# Shaping a nanobody against a MoaD/ThiS family protein

An arginine on a helix overlooks this binding site, which otherwise lies mostly along strands mixing basic and hydrophobic side chains. The target is a MoaD/ThiS family protein from Thermoprotei, and the binder is a nanobody.

Target sequence: MLSSTARRKSLIEILVLPDRVKHKINTDKIKVKELVERIKGDLESLAILVNGKLVEDPDSTIEKRDKVVVIRQATGGI

Starting nanobody: QVQLQESGGGLVQPGGSLRLSCAASGTIFRFRDMGWYRQAPGKERELVASIAGEDFIAYAESVEGRFTISRDNVKNTLYLQMNSLKPEDTAMYYCRDNDLGSWGQGTQVTVSS

A model of the two together, with the target as the first chain:
């Protein structure tokens, strides 16, 4: 049995819609392009809102305490 | 090829707990994107939780705080600890290797008073 309390403090949380799935990433920061790869999307098919503002630069950094919402756009409508 | 075998389902009262297990064979487990999915009668199969590597975990909002996904890379086993179970959690639960698209056969969880 191992104690690992230090790992609980460095999580980035992202809500992905419309599915309402919350991703928890154990790091202090992640680039937008890395997030896109992890949720198996591509930047052109996602709307990424950081603190309510649209972010389009794949090199932008998302940090702990940022409020991140990702909206999957229209694959089912096409 | 991957073979996935779920176990640990059953009948439980509301507020109860179950731990599901998924034994994986025929692959290197520790690097896989693995997940638990569920399907209730008349509903579409939905993601419950997933884990990829050491750093990436996801939960449906409906189970966050109540369910915990984990894995044992020595035993090649994926777990879902389900606490504070509600009737709405009643479903067939499936293990999936998300990288290969492989499914287990499912294990039934029924939450009823």
């Amino acid at each position: 049995m191992l104690s690992s309390t230090a790992r609980r403090k460095s999580l980035i949380e992202i809500l992905v819609l419309p599915d309402r799935v919350k991703h928890k990433i154990n790091t202090d920061k992640i680039k937008v392009k890395e997030l896109v790869e992890r949720i198996k999307g591509d930047l052109e098919s996602l709307a990424i809102l950081v603190n309510g503002k649209l972010v389009e630069d794949p090199d932008s950094t998302i940090e702990k305490r940022d409020k991140v919402v990702v909206i999957r756009q229209a694959t089912g409508g096409i | 090829q991957v073979q996935l075998q779920e176990s640990g389902g059953g009948l439980v009262q509301p507020g109860g707990s179950l731990r599901l297990s998924c034994a994986a064979s025929g692959t290197i487990f520790r690097f896989r994107d693995m997940g638990w999915y569920r399907q209730a009668p008349g509903k579409e199969r939905e993601l419950v939780a997933s884990i990829a590597g050491e750093d990436f975990i996801a939960y449906a909002e409906s189970v966050e705080g109540r369910f915990t996904i984990s894995r044992d890379n020595v035993k090649n086993t994926l777990y879902l600890q389900m606490n504070s179970l509600k009737p709405e959690d009643t479903a067939m639960y499936y293990c999936r290797d998300n990288d290969l698209g492989s499914w287990g056969q499912g294990t039934q969880v029924t939450v009823s008073s």

Numbering is sequential along each chain, with no antibody scheme. Every structure and outcome here comes from computer prediction, with nothing measured in a lab.

In the starting model, the nanobody's CDR2 loop lies along a target strand, hydrogen bonding backbone to backbone with Lys22, Lys24 and Asn26. Framework residues Glu61 and Glu64 pair with basic target side chains. Each round mutates the template, the best nanobody so far. Mutated positions always belong to the binder, and the residues they contact to the target.

## Round 1

Q: In CDR2, Asp55 and Ile57 bond to the backbone of target Asn26 and Lys24, and Ala58 rests on His23. Is D55Y+I57W+A58W a predicted upgrade?

A: No, it's a large downgrade. The model cannot place the binder reliably. Three bulky aromatics may crowd the strand pairing, though none can be blamed individually.

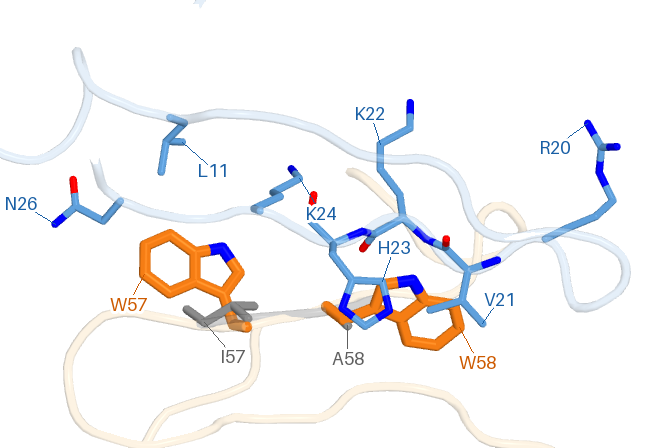
A58W and I57W laid onto the earlier pose near target His23 and Lys24, with old side chains gray, new ones orange and target residues blue. These views use one predicted model apiece and draw its polar contacts as dashes; only those that persist from model to model count as bonds in the text.

## Round 2

Q: Asp33 in CDR1 pairs with target Lys40, Phe56 lies against Ile25 and Arg38, and Ala58 touches His23. Should binding be better or worse after D33E+F56Y+A58P?

A: Much worse, the prediction says, with no dependable pose. Proline is a plausible culprit, since it restricts the backbone and fits poorly within a paired strand.

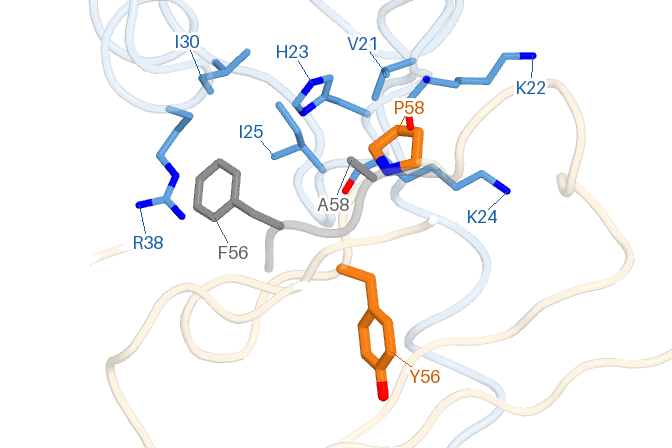
F56Y and A58P laid onto the earlier pose near target His23, Ile25 and Arg38.

## Round 3

Q: Asp55, Phe56 and Ile57 together cover target Lys24 through Asn26, plus Arg38. Would ordering D55E+F56L+I57V give me a better binder?

A: No, a worse one is expected. The pose becomes uncertain. These swaps are conservative, but shrinking two neighboring hydrophobic side chains may leave too little packing.

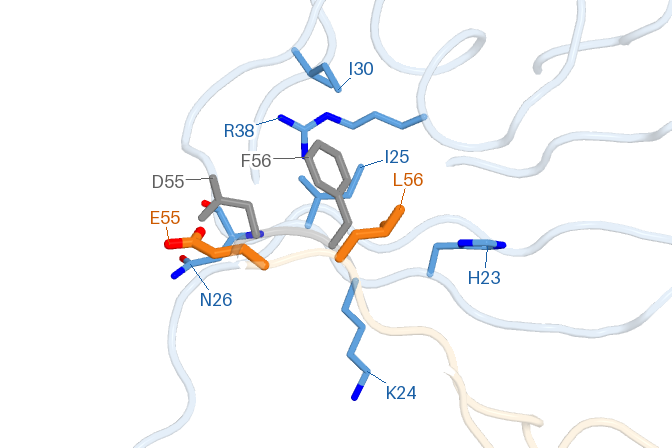
F56L and D55E near target Ile25, Asn26 and Arg38.

## Round 4

Q: Ala52 in CDR2 only grazes target Arg38, while Ile57 bonds to the Lys24 backbone. Is A52S+I57T tolerated without loss of affinity?

A: No, predicted affinity falls sharply. No reliable complex emerges. Both mutations add hydroxyl groups, and position 57 may need more nonpolar surface than threonine offers.

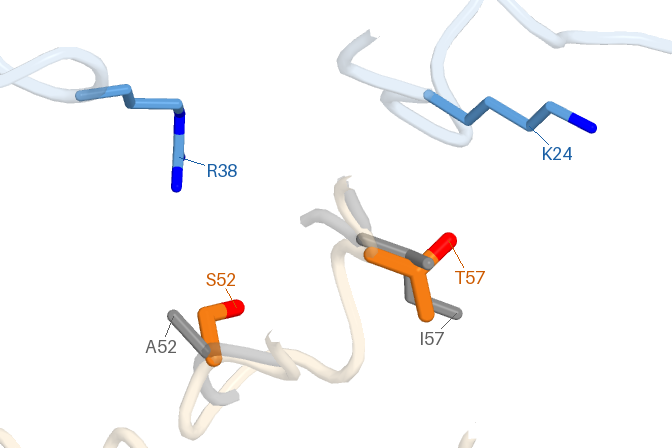
I57T and A52S with target Lys24 and Arg38.

## Round 5

Q: Gly53 in CDR2 has no lasting contact, Ile57 holds the backbone of target Lys24, and Ala58 meets His23. Is G53S+I57W+A58S an upgrade?

A: Yes, it's a predicted upgrade, and it becomes the template. Ser53 hydrogen bonds to target Arg38, and Ser58 to His23. Trp57 keeps the backbone bond and spreads its broad ring over Leu11, Lys24 and Asn26. All three add contacts, so the credit may be shared. Evidently tryptophan at 57 was not enough by itself to sink round 1.

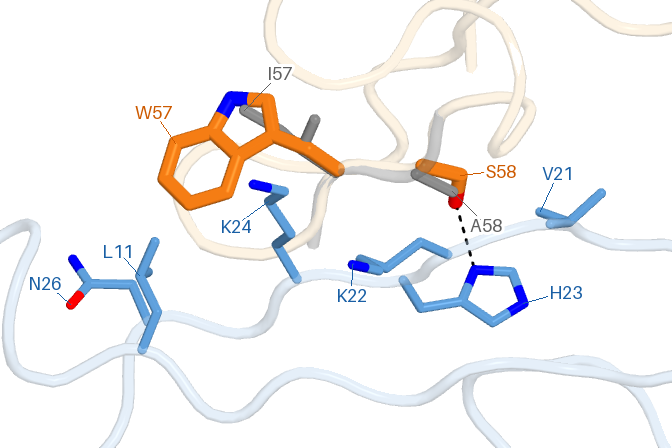
I57W and A58S near target Leu11, His23, Lys24 and Asn26.

## Round 6

Q: Asp55 now forms a salt bridge with target Arg38 besides its Asn26 backbone bond, and Ser58 bonds to His23. Would binding be better or worse after D55E+S58T?

A: Neither, it should be similar, so the template stays. Thr58 keeps the His23 bond and also touches target Val21. Glu55 keeps the backbone bond but drops the salt bridge, and binder Asp33 and Leu47 lose Lys40 and Val21, respectively. Gains and losses may cancel.

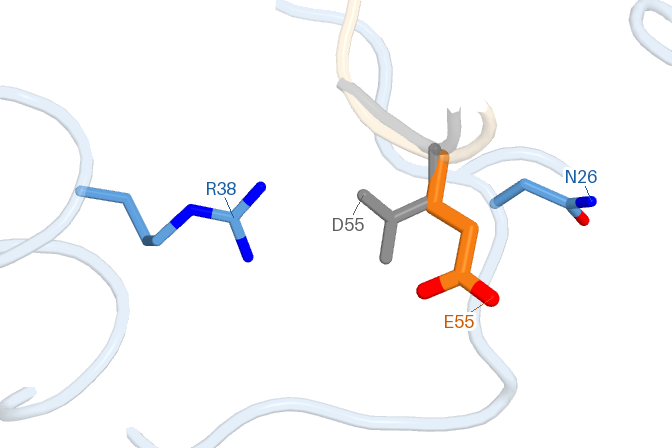
D55E with target Asn26 and Arg38.

## Round 7

Q: Trp57 covers target Leu11, Lys24 and Asn26, and Ser58 engages His23. Would ordering W57Y+S58G get me a better binder?

A: No, the forecast is a far worse one, without a trustworthy pose. Tyrosine offers a smaller ring, while glycine removes a side chain and may loosen the strand.

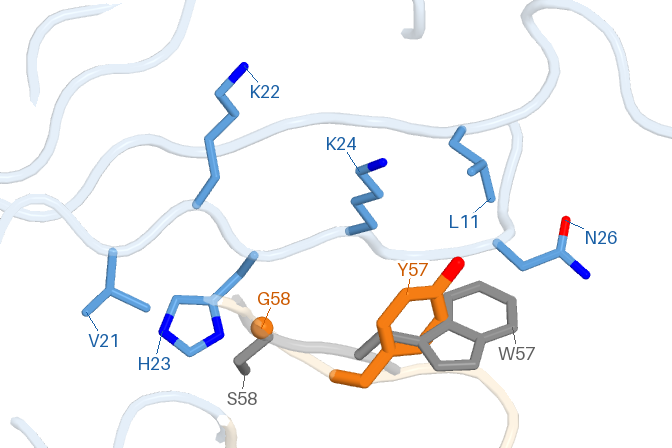
W57Y and S58G near target Leu11, His23 and Lys24.

## Round 8

Q: Asp55 contacts target Asn26 and Arg38, and Ser58 sits against His23. Is D55N+S58N tolerated without losing affinity?

A: No, much of the predicted affinity is lost. The model finds no convincing arrangement. Asparagine removes a negative charge beside a basic surface, and it is generally a poor strand former.

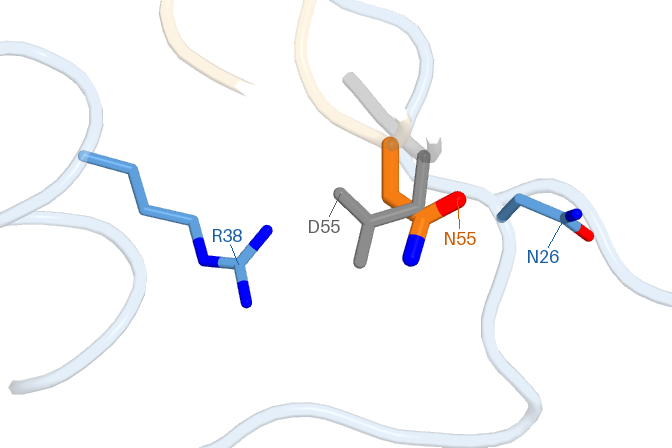
D55N with target Asn26 and Arg38.

## Round 9

Q: Phe56 touches target His23, Ile25 and Arg38, Ser58 bonds to His23, and Tyr59 bonds to the Lys22 backbone while leaning on Lys24. Is F56T+S58E+Y59D an upgrade?

A: No, it's a steep downgrade in the model, and the docking is unreliable. Adding acids suits a basic target in principle, but losing two aromatic rings probably costs more.

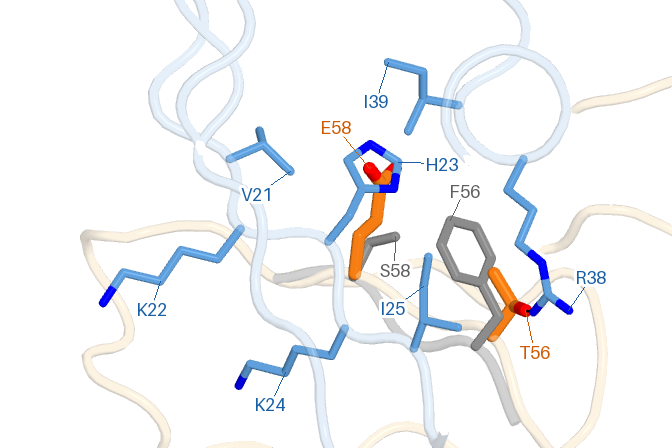
F56T and S58E near target His23, Ile25 and Arg38.

## Round 10

Q: Asp55 pairs with target Asn26 and Arg38, and Tyr59 contacts Lys22 and Lys24. Would the nanobody bind better or worse after D55Y+Y59S?

A: Worse, apparently, going by the model. Both backbone bonds survive, but the Arg38 salt bridge and position 59's packing on Lys24 disappear. Binder Trp57 also leaves Leu11, and Glu64 stops packing against Lys24. Strand pairing seems to need side-chain support.

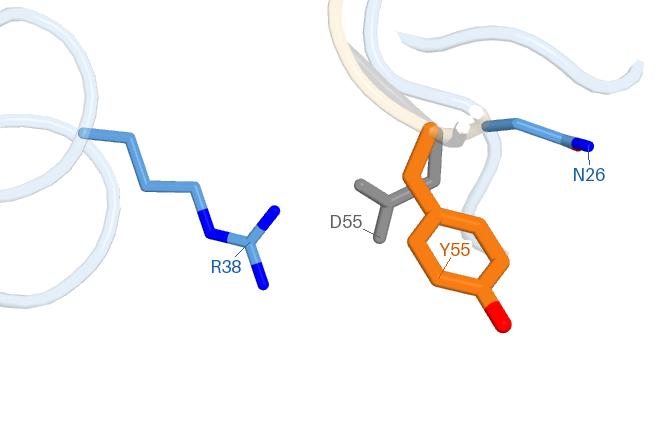
D55Y with target Asn26 and Arg38.

## Round 11

Q: Phe56 rests on target His23, Ile25 and Arg38, and Ser58 hydrogen bonds to His23. Would ordering F56L+S58K give me a better binder?

A: Yes, a better one is predicted, and both mutations enter the template. Lys58 trades the hydrogen bond for packing on target Val21 and His23, probably using its long hydrocarbon stem. Leu56 keeps His23 and Ile25 but loses Arg38. Binder Asp33 and Trp57 also lose Lys40 and Leu11, respectively, so contacts explain the gain only partly.

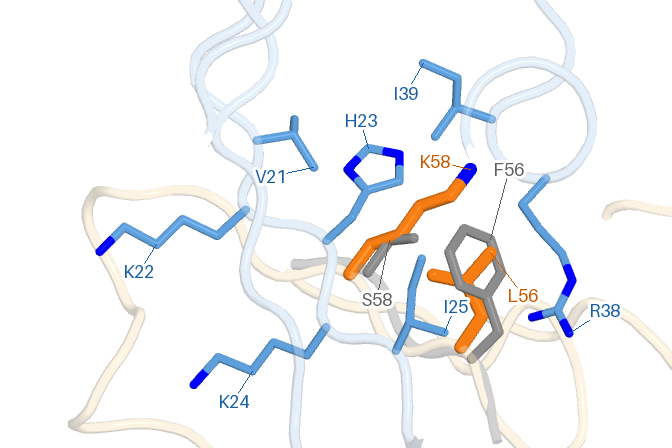
F56L and S58K near target Val21, His23 and Ile25.

## Round 12

Q: Arg32 in CDR1 has no stable contact, and Leu56 touches target His23 and Ile25. Is R32N+L56F tolerated without loss of affinity?

A: No, computed affinity drops. Asn32 stays out of contact, Phe56 regains Arg38, and Trp57 regains Leu11. Binder Asp55 engages Asn26 more closely but loses its Arg38 salt bridge. These mixed changes give no clear explanation.

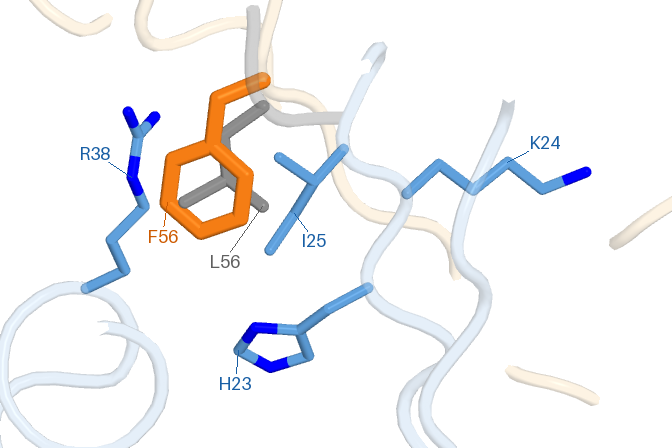
L56F near target His23, Ile25 and Arg38.

## Round 13

Q: Ala52 makes no consistent contact, and Leu56 still lies on target His23 and Ile25. Is A52P+L56F an upgrade?

A: Yes, it's an upgrade by prediction, and the template takes both. Phe56 again reaches Arg38, while Pro52 has no steady partner. Since L56F also appears in round 12, the accompanying mutation seems to matter. Proline may stiffen CDR2 in a useful shape.

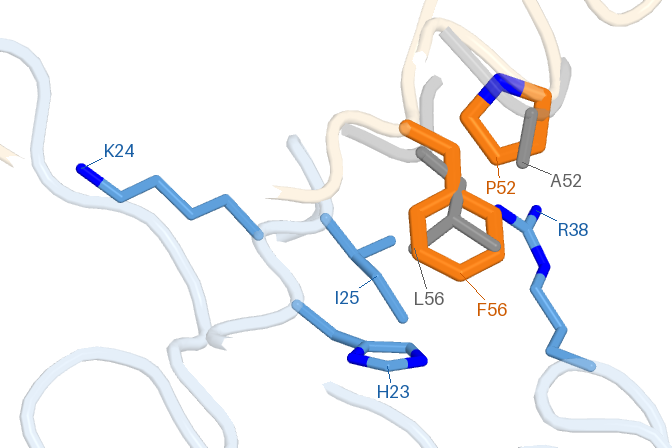
L56F and A52P with target His23, Ile25 and Arg38.

## Round 14

Q: Asp55 holds target Asn26 and Arg38, and Lys58 lies across Val21 and His23. Should binding get better or worse with D55R+K58R?

A: Far worse, as modelled. Arg55 keeps the backbone bond and packs against Asn26, but the salt bridge is gone, and Arg58 loses Val21. A positive charge near target Arg38 is likely repelled.

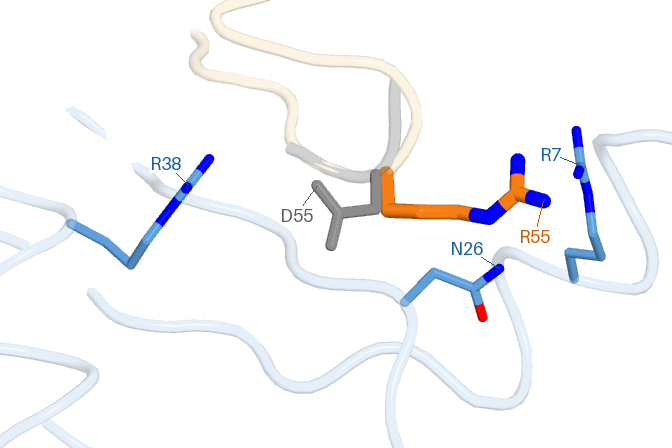
D55R near target Arg7, Asn26 and Arg38.

## Round 15

Q: Phe29 and Arg32, both in CDR1, have no regular contact with the target. Would ordering F29S+R32N give me a better binder?

A: Yes, a better one is expected, and it becomes the template. Neither new residue makes a steady contact, but binder Ser53 recovers its hydrogen bond to Arg38. The effect looks indirect, perhaps through loop shape. R32N also appears in the unfavorable round 12, so it is no general fix.

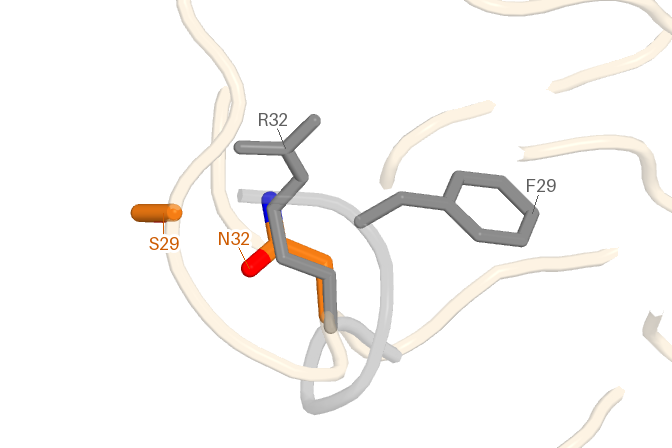
F29S and R32N, with the old binder laid onto the new pose and no target residue close enough to draw.

## Round 16

Q: Asp55 meets target Asn26 and Arg38, while Tyr59 meets Lys22 and Lys24. Is D55K+Y59V tolerated with affinity intact?

A: No, predicted affinity suffers heavily. The backbone bonds remain, but Lys55 cannot pair with Arg38, Val59 misses Lys24, and binder Ser53 loses its Arg38 bond. Charge repulsion and lost packing probably both contribute.

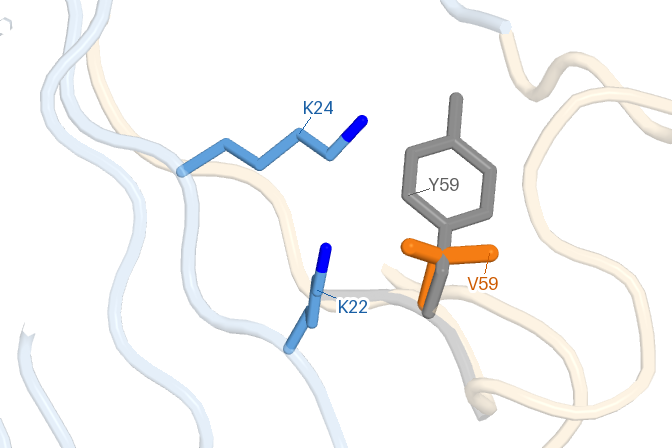
Y59V with target Lys22 and Lys24.

## Round 17

Q: Phe56 spans target His23, Ile25 and Arg38, and Lys58 covers Val21 and His23. Is F56Y+K58T a predicted upgrade?

A: No, it's a sideways move, and the template stands. Tyr56 keeps the ring's contacts and adds a hydrogen bond to His23, while Thr58 loses Val21. Binder Asp55 settles against Asn26, but both it and Ser53 lose their bonds to Arg38. The trades may balance.

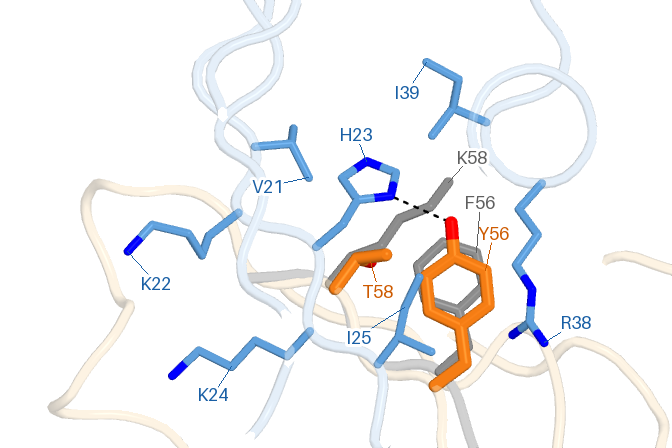
F56Y and K58T near target Val21, His23, Ile25 and Arg38.

## Round 18

Q: Phe56 packs against target His23, Ile25 and Arg38, and Tyr59 contacts Lys22 and Lys24. Would binding be better or worse after F56L+Y59R?

A: Much worse, according to the model, which yields no credible pose. Leu56 is accommodated in round 11, so suspicion falls on Arg59, a positive charge beside two target lysines.

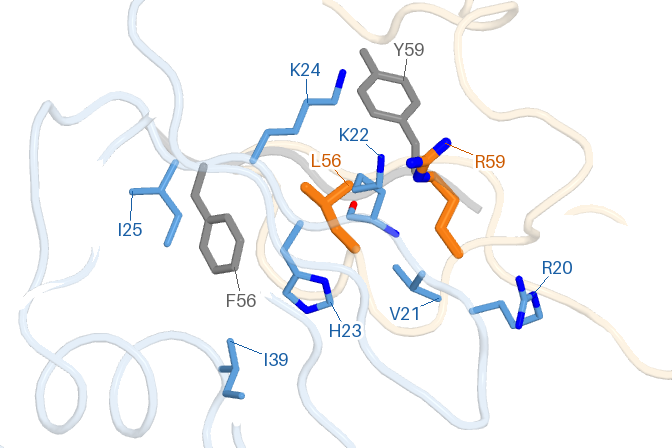
F56L and Y59R laid onto the earlier pose near target Lys22, His23, Lys24 and Ile25.

## What the predictions favor

The best design comes from round 15 and carries F29S+R32N+A52P+G53S+I57W+A58K relative to the start. It is predicted to bind far better than the original, with a confidently modelled interface.

Final nanobody: QVQLQESGGGLVQPGGSLRLSCAASGTISRFNDMGWYRQAPGKERELVASIPSEDFWKYAESVEGRFTISRDNVKNTLYLQMNSLKPEDTAMYYCRDNDLGSWGQGTQVTVSS

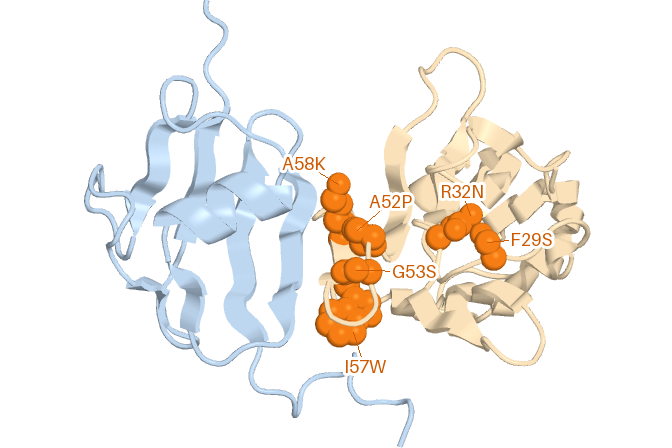
The whole final complex, with the target pale blue, the binder pale orange and side chains that differ from the start as orange spheres.

The predictions favor a CDR2 strand whose positions 55, 57 and 59 pair with the backbone of target Asn26, Lys24 and Lys22. Around that pairing they favor aromatic packing: Trp57 over Leu11, Lys24 and Asn26, Tyr59 against Lys24, and Phe56 on His23, Ile25 and Arg38, though tyrosine or leucine can serve at 56 in some combinations. At 58, lysine reaches target Val21 and His23, and serine and threonine are also workable.

Near target Arg38, the models prefer an acid at binder position 55 and accommodate a small hydrogen-bonding residue at 53. In the framework, which no round varies, Leu47 covers target Val21, Glu61 pairs with Arg20, and Glu64 with Lys24. Pro52 and the CDR1 mutations seem to act indirectly.

The predictions disfavor designs with a positive charge at 55 or 59, a smaller side chain at 57 or 59, or proline or glycine at 58. Every round combines mutations, so these preferences remain inferences.